Antibody Fv variants against a histidine kinase-like ATPase domain

The target is a histidine kinase-like ATPase domain protein from Pseudomonadota, possibly one domain of a larger protein. The site is mostly helical, with an adjoining loop. All structures and binding outcomes here are computed, and none comes from an assay.

Target sequence: MIRRNFNPHSCDLDENGPESIHRAVALVQLFCTTNMLPPQQRAKLAILAEEAVTNLYDHGEVRPGFSGTLTLRGSSDAVTICLCDSGQPFDPRMESDSDSEAEMPNAERGGGAGLALIRAWADIIDYRSEDGVNRLEMKLRD

Starting Fv: VH: QITLKESGPTLVKPTQTLTLTCTFSGFSLSTPGYYVSWIRQPPGKALEWLALITSGGFKVNNPSLKSRLTVTKDTSKNQVVLTMTNMDPVDTATYYCARSDSDILFDYWGQGTLVTVSS VL: DIQMTQSPSSLSTSVGDRVTITCRASQGISDELAWYQQKPGKAPKLLIYEASNLYSGVASRFSGSGSGTDFTFTISSLQPEDVATYFCQQREDLPLTFGQGTKLEIK

In silico complex, binder last:
Amino acid sequence: MIRRNFNPHSCDLDENGPESIHRAVALVQLFCTTNMLPPQQRAKLAILAEEAVTNLYDHGEVRPGFSGTLTLRGSSDAVTICLCDSGQPFDPRMESDSDSEAEMPNAERGGGAGLALIRAWADIIDYRSEDGVNRLEMKLRD
Amino acid sequence: QITLKESGPTLVKPTQTLTLTCTFSGFSLSTPGYYVSWIRQPPGKALEWLALITSGGFKVNNPSLKSRLTVTKDTSKNQVVLTMTNMDPVDTATYYCARSDSDILFDYWGQGTLVTVSS
Amino acid sequence: DIQMTQSPSSLSTSVGDRVTITCRASQGISDELAWYQQKPGKAPKLLIYEASNLYSGVASRFSGSGSGTDFTFTISSLQPEDVATYFCQQREDLPLTFGQGTKLEIK
Repeated sequence: MIRRNFNPHSCDLDENGPESIHRAVALVQLFCTTNMLPPQQRAKLAILAEEAVTNLYDHGEVRPGFSGTLTLRGSSDAVTICLCDSGQPFDPRMESDSDSEAEMPNAERGGGAGLALIRAWADIIDYRSEDGVNRLEMKLRD
Repeated sequence: QITLKESGPTLVKPTQTLTLTCTFSGFSLSTPGYYVSWIRQPPGKALEWLALITSGGFKVNNPSLKSRLTVTKDTSKNQVVLTMTNMDPVDTATYYCARSDSDILFDYWGQGTLVTVSS
Repeated sequence: DIQMTQSPSSLSTSVGDRVTITCRASQGISDELAWYQQKPGKAPKLLIYEASNLYSGVASRFSGSGSGTDFTFTISSLQPEDVATYFCQQREDLPLTFGQGTKLEIK
């Protein structure tokens, strides 16, 4: 069986959160269409990418000069999401401290700021925070 | 207070297109992290998830219904619209809209509307 | 699609009894399971998420356990207001799928 490598797709994220999330959604749709991903994988990837980017704006203390990049890559065997940003470090593998979450997490939201879904649908390959740059890499779980 | 309410026809003839509107308040789809789903329950049977639309505008349909479903939103009106083509008597069910968050939980539901498909 | 099978399909017990309902997934879903209560003529109400976490405002007599394919929902001491249908829902994969429900009645 021949593994098919996908061309990487990237978009920029800036201090305008809603516009950046819109670009991320469009990027996922283009990536999935170009690479003919199965419908279930497309849906999970899209939701996961939207949540990961949303978390940057919820946890990252976005200020003027904020920058980031969302990259989708992989093959027919594995799809990965790479998120680089200049915001506040936040490693999704750490145990959740709910003290800083939304005003009524149990009444308004289930779990932390989208971390449960990331842990459910992705494997976190790596997280690094060096010199004001954060890099998150995760693989879409089969 | 978070509320959702389904509206639309309660009787549809076979082959017609069903259009249902979910009107909600107490939250907005302009706020990231919320999704609105459509779920139905045939009389005496299990709930079936139909579709969702995210705050970012991404749409997902249950593949068992293929291209019969269209979901759209009007964020300024706090509305989500389900369109389902080629209705059949087996589509008779109570149709719900429900809010989901980032964890795909249905924490708030509408009261539901019974749609009967018969000649 | 991940199929969710509940047992029993119906149950009749007395006030104060311990109630146990099970849910089985057709494949592993880790702890990605929720439990809902649906009273007649009403919309479902979320009780438990991630297999064992009690949703806000839900009475402590409700609990859940399990992981993988086998899950259990328990009411430690049945109350009259607990007459309802209870069902599970998985979020491990799309489409989201529900168990067929367990109708709980009081003798």

HC and LC mark the binder's heavy and light chains, and residues without a prefix belong to the target. Numbering is sequential along each chain and follows no antibody scheme.

In the starting model, CDR-H2 hydrogen-bonds to E50, HC Y35 hydrogen-bonds to E51, and CDR-L3 lies against Q40, A43, K44 and W121. Each step makes one swap in the baseline, the best design so far.

Step 1. The binder with LC P95N, in CDR-L3, is a predicted hit comparable to the baseline. Proline and asparagine both only graze Q40. Elsewhere, HC I104 gains contact with L117 and LC L94 with I47, while HC L52 leaves I47 and LC D93 loses its salt bridge to K44. These shifts may offset each other. The proline stays.

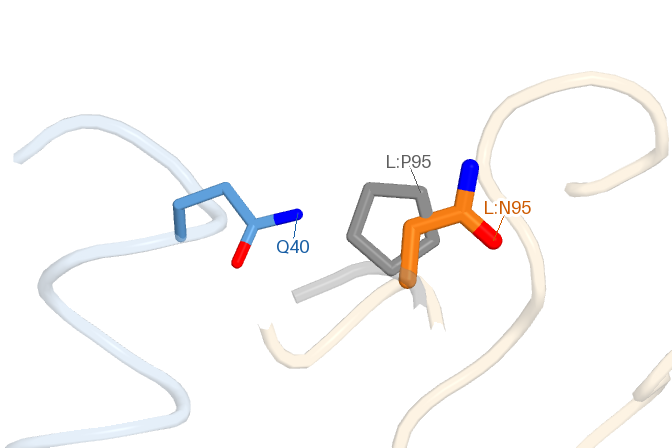
LC P95N beside target Q40, with the old side chain gray, the new one orange and the target blue. Here and below, any dashes link polar atoms that lie close in one sampled model; the text counts only contacts that most of the models share.

Step 2. Predicted binding after HC G56E, in CDR-H2, is weaker. The glycine backbone hydrogen-bonds to E50, whereas the variant cannot be placed reliably, so its contacts are unknown. Extra bulk and a negative charge beside E50 are plausible liabilities. The swap is dropped.

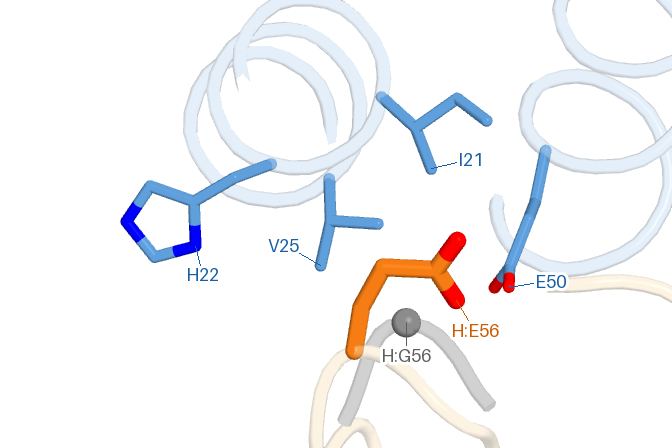
HC G56E laid onto the baseline pose, near target I21, H22, V25 and E50.

Step 3. For HC D101S, in CDR-H3, the computed effect on complex formation is a gain. Aspartate brushes G110, and serine brushes G110 and G111, a difference too small to explain the result. Removing a charge beside this loop may make the surface easier to bury. HC S101 enters the baseline.

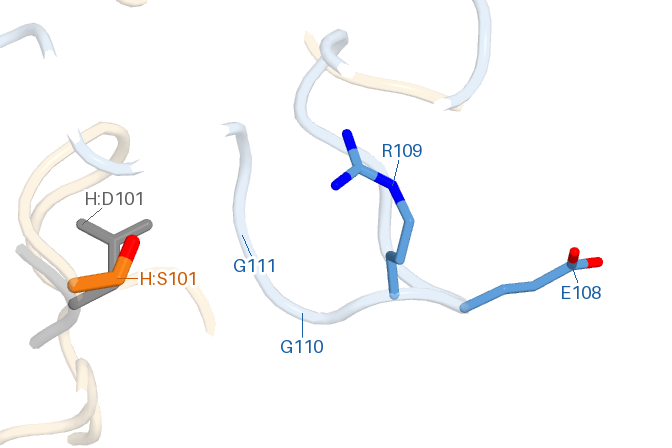
HC D101S beside target E108, R109, G110 and G111.

Step 4. HC I104Y, in CDR-H3, yields a binder expected to grip the target far less firmly than the baseline. The isoleucine has no persistent target contact in this baseline, and the variant's pose is uncertain, so contacts offer no explanation. The larger, more polar ring may simply not fit. The isoleucine stays.

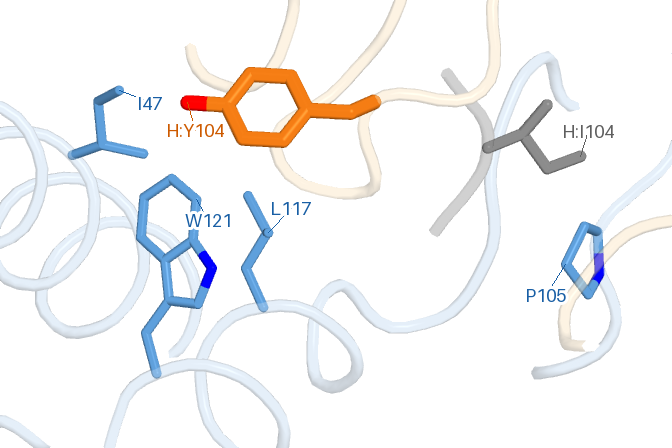
HC I104Y laid onto the baseline pose, near target I47, P105, L117 and W121.

Step 5. The binder with HC F58I, in CDR-H2, is modelled as a hit on a par with the baseline. Phenylalanine covers V25, Q29, A43, A46 and I47, while isoleucine reaches only V25 and A46. Hydrophobic contact with that part of the patch may be enough. The baseline keeps phenylalanine.

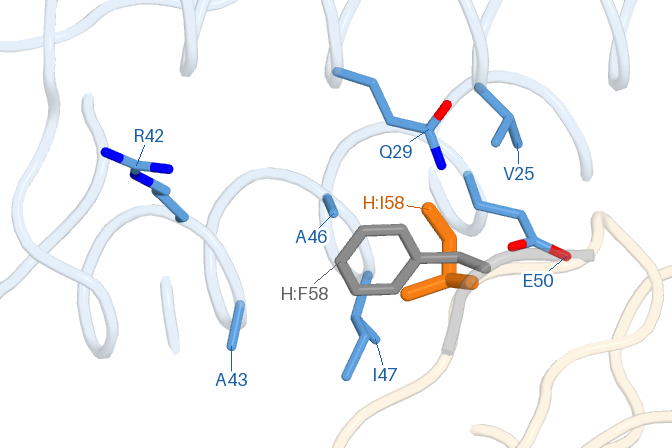
HC F58I among target V25, Q29, A43, A46 and I47.

Step 6. Computed binding after HC D103G, in CDR-H3, is stronger. Aspartate hydrogen-bonds to the G112 backbone and rests against A116. Glycine gives up those contacts and hydrogen-bonds to E51 through its own backbone. Losing the acidic side chain probably lets the main chain approach the target's carboxylate without repulsion. HC G103 is carried forward.

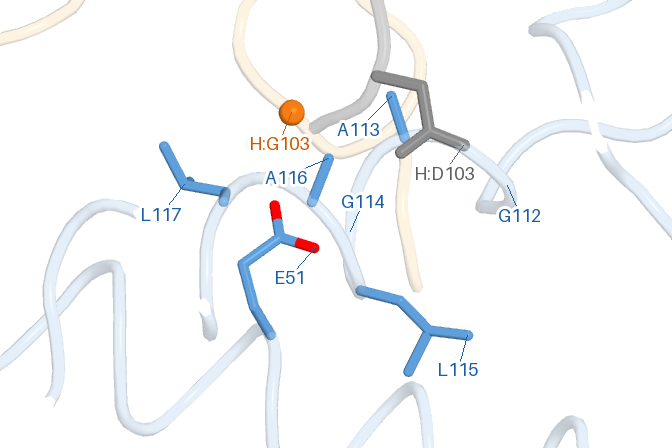
HC D103G with target E51 and the stretch from G112 to L117.

Step 7. For LC Y49F, in the framework, the prediction is little difference in complex formation. Tyrosine lies against M104 and P105, whereas phenylalanine, lacking only the hydroxyl, holds no lasting contact. The hydrogen bond from HC R99 to the A107 backbone also goes, which suggests that these contacts contribute little. The tyrosine stays.

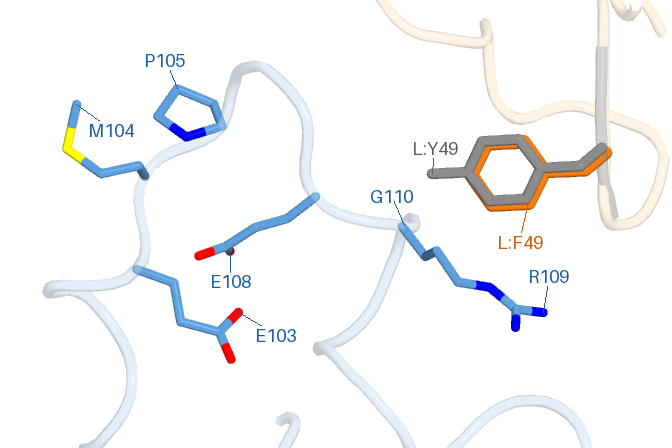
LC Y49F near target E103, M104, P105 and E108.

Step 8. HC G56P yields a binder predicted to hold the target less firmly than the baseline. Proline presses against V25 and E50 but has no amide hydrogen, so it cannot donate glycine's backbone bond to E50. HC S55 also loses its bond to E50, HC R99 releases A107, and LC Y49 leaves P105. A backbone bond gained between LC E92 and K44 apparently does not compensate, and the swap is dropped.

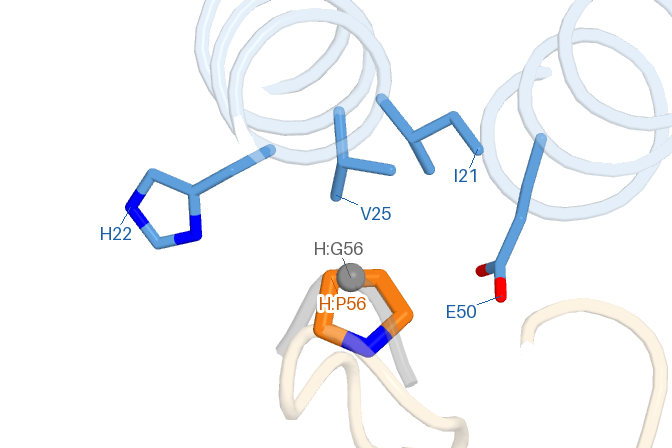
HC G56P beside target I21, H22, V25 and E50.

Step 9. The binder with HC R99F, in CDR-H3, is a stronger predicted hit than the baseline. Arginine hydrogen-bonds to the A107 backbone, while phenylalanine has no consistent target contact. Elsewhere, HC S55 gains a backbone bond to E50 and LC R91 settles against L117. The benefit may therefore be indirect, perhaps through the shape of CDR-H3. HC F99 joins the baseline.

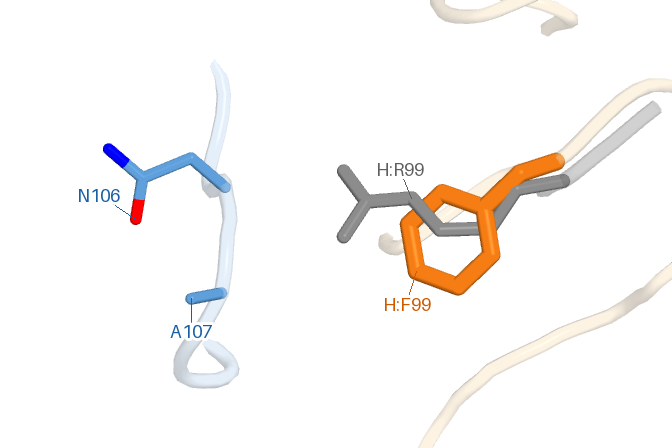
HC R99F near target N106 and A107.

Step 10. Modelled binding after LC D93Q, in CDR-L3, is about the same. Aspartate hydrogen-bonds to Q40 and forms a salt bridge with K44. Neutral glutamine only leans on Q40, while HC F58 gains contact with I47. The charge pair may be worth little more than the interactions with water that it replaces. The aspartate stays.

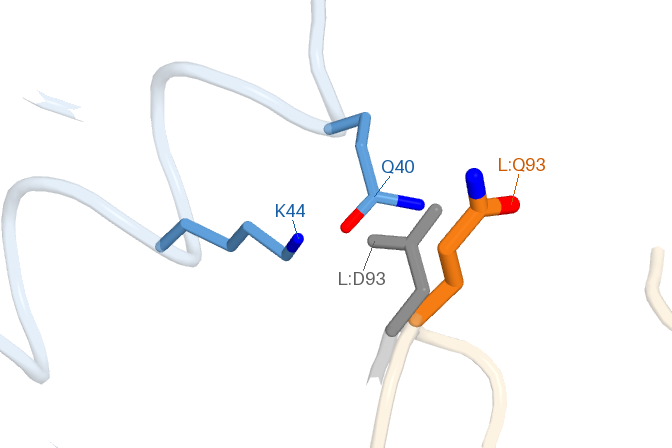
LC D93Q with target Q40 and K44.

Step 11. For HC G56K, the computed effect on complex formation is a large loss. Lysine lies along I21 and E50, but the backbone bonds to E50 from this position and from HC S55 disappear. HC F58 picks up I47 and HC F99 picks up A107. Neither that packing nor a charge complementary to E50 seems to replace well-aligned hydrogen bonds. The baseline is unchanged.

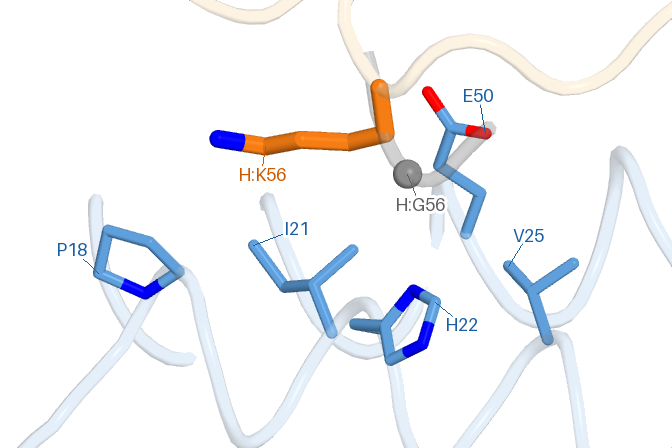
HC G56K among target P18, I21, H22, V25 and E50.

Step 12. HC D107W, in CDR-H3, yields a binder expected to grip about as firmly as the baseline. Aspartate hardly reaches M104, whereas tryptophan spreads over E101, M104 and P105. HC F99 meets P105, and HC Y108 contacts M104 and hydrogen-bonds to the P105 backbone, while LC R91 leaves L117. As in step 7, contact with this stretch appears to matter little. The swap is not kept.

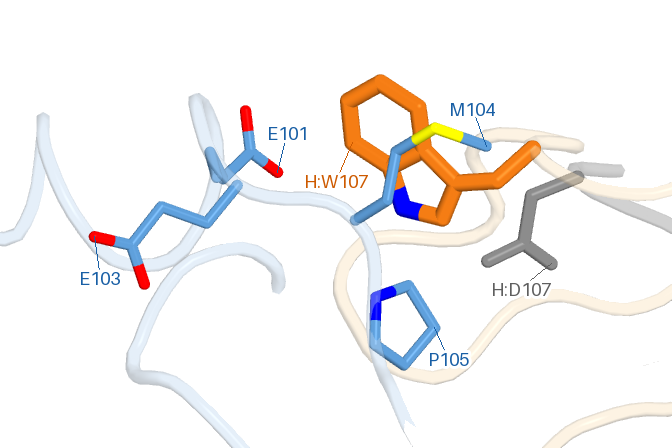
HC D107W beside target E101, E103, M104 and P105.

Step 13. The binder with HC G56S is computed to be a stronger hit than the baseline. Serine retains glycine's backbone bond to E50 and adds a side-chain hydrogen bond to the same residue. It seems small enough to supply a hydroxyl without displacing the main chain. HC Y35 also gains L117, HC F58 gains I47, and LC E50 forms a salt bridge with target R119, while HC I104 loses contact with I47. HC S56 is carried forward.

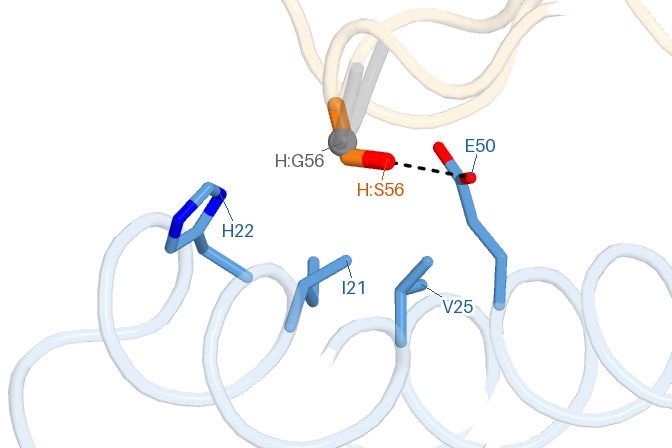
HC G56S beside target I21, H22, V25 and E50.

Step 14. Predicted binding after HC S56R is much weaker. Arginine rests on I21 and E50 without serine's hydrogen bonds. HC T54 loses its packing against E50, HC S55 loses its bond there, and LC E50 parts from target R119. CDR-H3 gains contacts with M104 and P105, apparently to little benefit. As with lysine, a long side chain probably disrupts the fit around target E50. The serine stays.

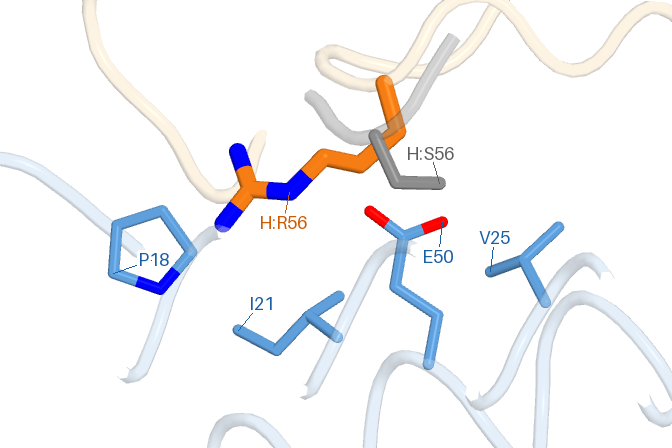
HC S56R among target P18, I21, V25 and E50.

Step 15. For LC Y55M, in CDR-L2, the models show essentially no difference in complex formation. Tyrosine has no stable target contact, and methionine only skims M104. LC E92 and LC D93 come near the like-charged D142, HC L52 leaves I47, and the salt bridge from LC E50 to target R119 is lost. These changes look unfavorable, so the contacts do not explain the level result. The tyrosine stays.

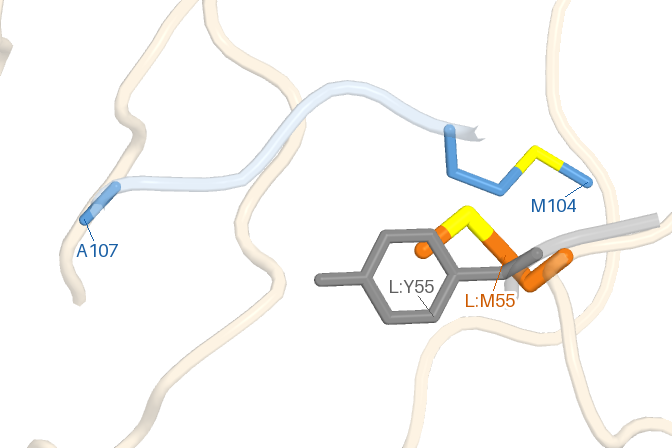
LC Y55M near target M104 and A107.

The best design overall is the baseline from step 13, carrying HC G56S, HC R99F, HC D101S and HC D103G. It is predicted to bind far better than the start, and its interface is modelled with confidence.

Final Fv: VH: QITLKESGPTLVKPTQTLTLTCTFSGFSLSTPGYYVSWIRQPPGKALEWLALITSSGFKVNNPSLKSRLTVTKDTSKNQVVLTMTNMDPVDTATYYCAFSSSGILFDYWGQGTLVTVSS VL: DIQMTQSPSSLSTSVGDRVTITCRASQGISDELAWYQQKPGKAPKLLIYEASNLYSGVASRFSGSGSGTDFTFTISSLQPEDVATYFCQQREDLPLTFGQGTKLEIK

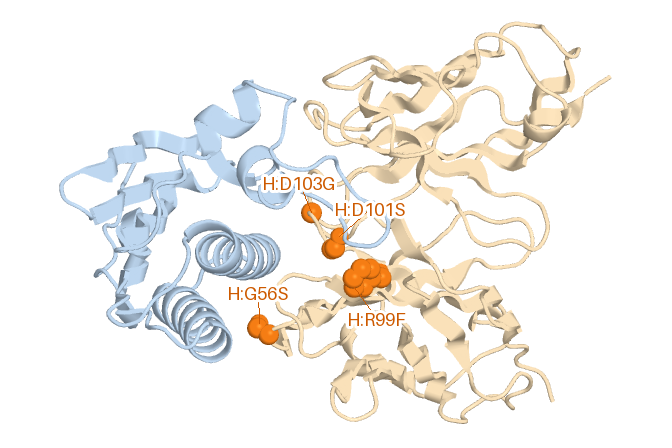
The whole final complex, with the target pale blue, the binder pale orange and the side chains that differ from the start as orange spheres.

The predictions favor a compact set of hydrogen-bond donors around target E50, supplied by HC T54, HC S55 and HC S56. HC position 56 does best with a small residue whose backbone NH remains available. Serine leads glycine, glutamate and proline fare worse, and lysine and arginine fare far worse despite their complementary charge.

In CDR-H3, the models prefer small, uncharged HC S101 and HC G103 to aspartates, and HC F99 to arginine. They also favor keeping aliphatic HC I104, which lies against L117 and W121 in the final complex. The patch around V25 and A46 accepts either phenylalanine or isoleucine at HC position 58. HC Y35 against I47, E51 and L117, and LC R91, LC E92 and LC L94 around K44 and W121, also carry the modelled interface, although no swap tests them.

The changes to avoid, on these predictions, are long side chains or proline at HC position 56 and tyrosine at HC position 104. Extra packing near M104 and P105 and the salt bridge to K44 offer little computed advantage, so the close polar fit around target E50 takes priority.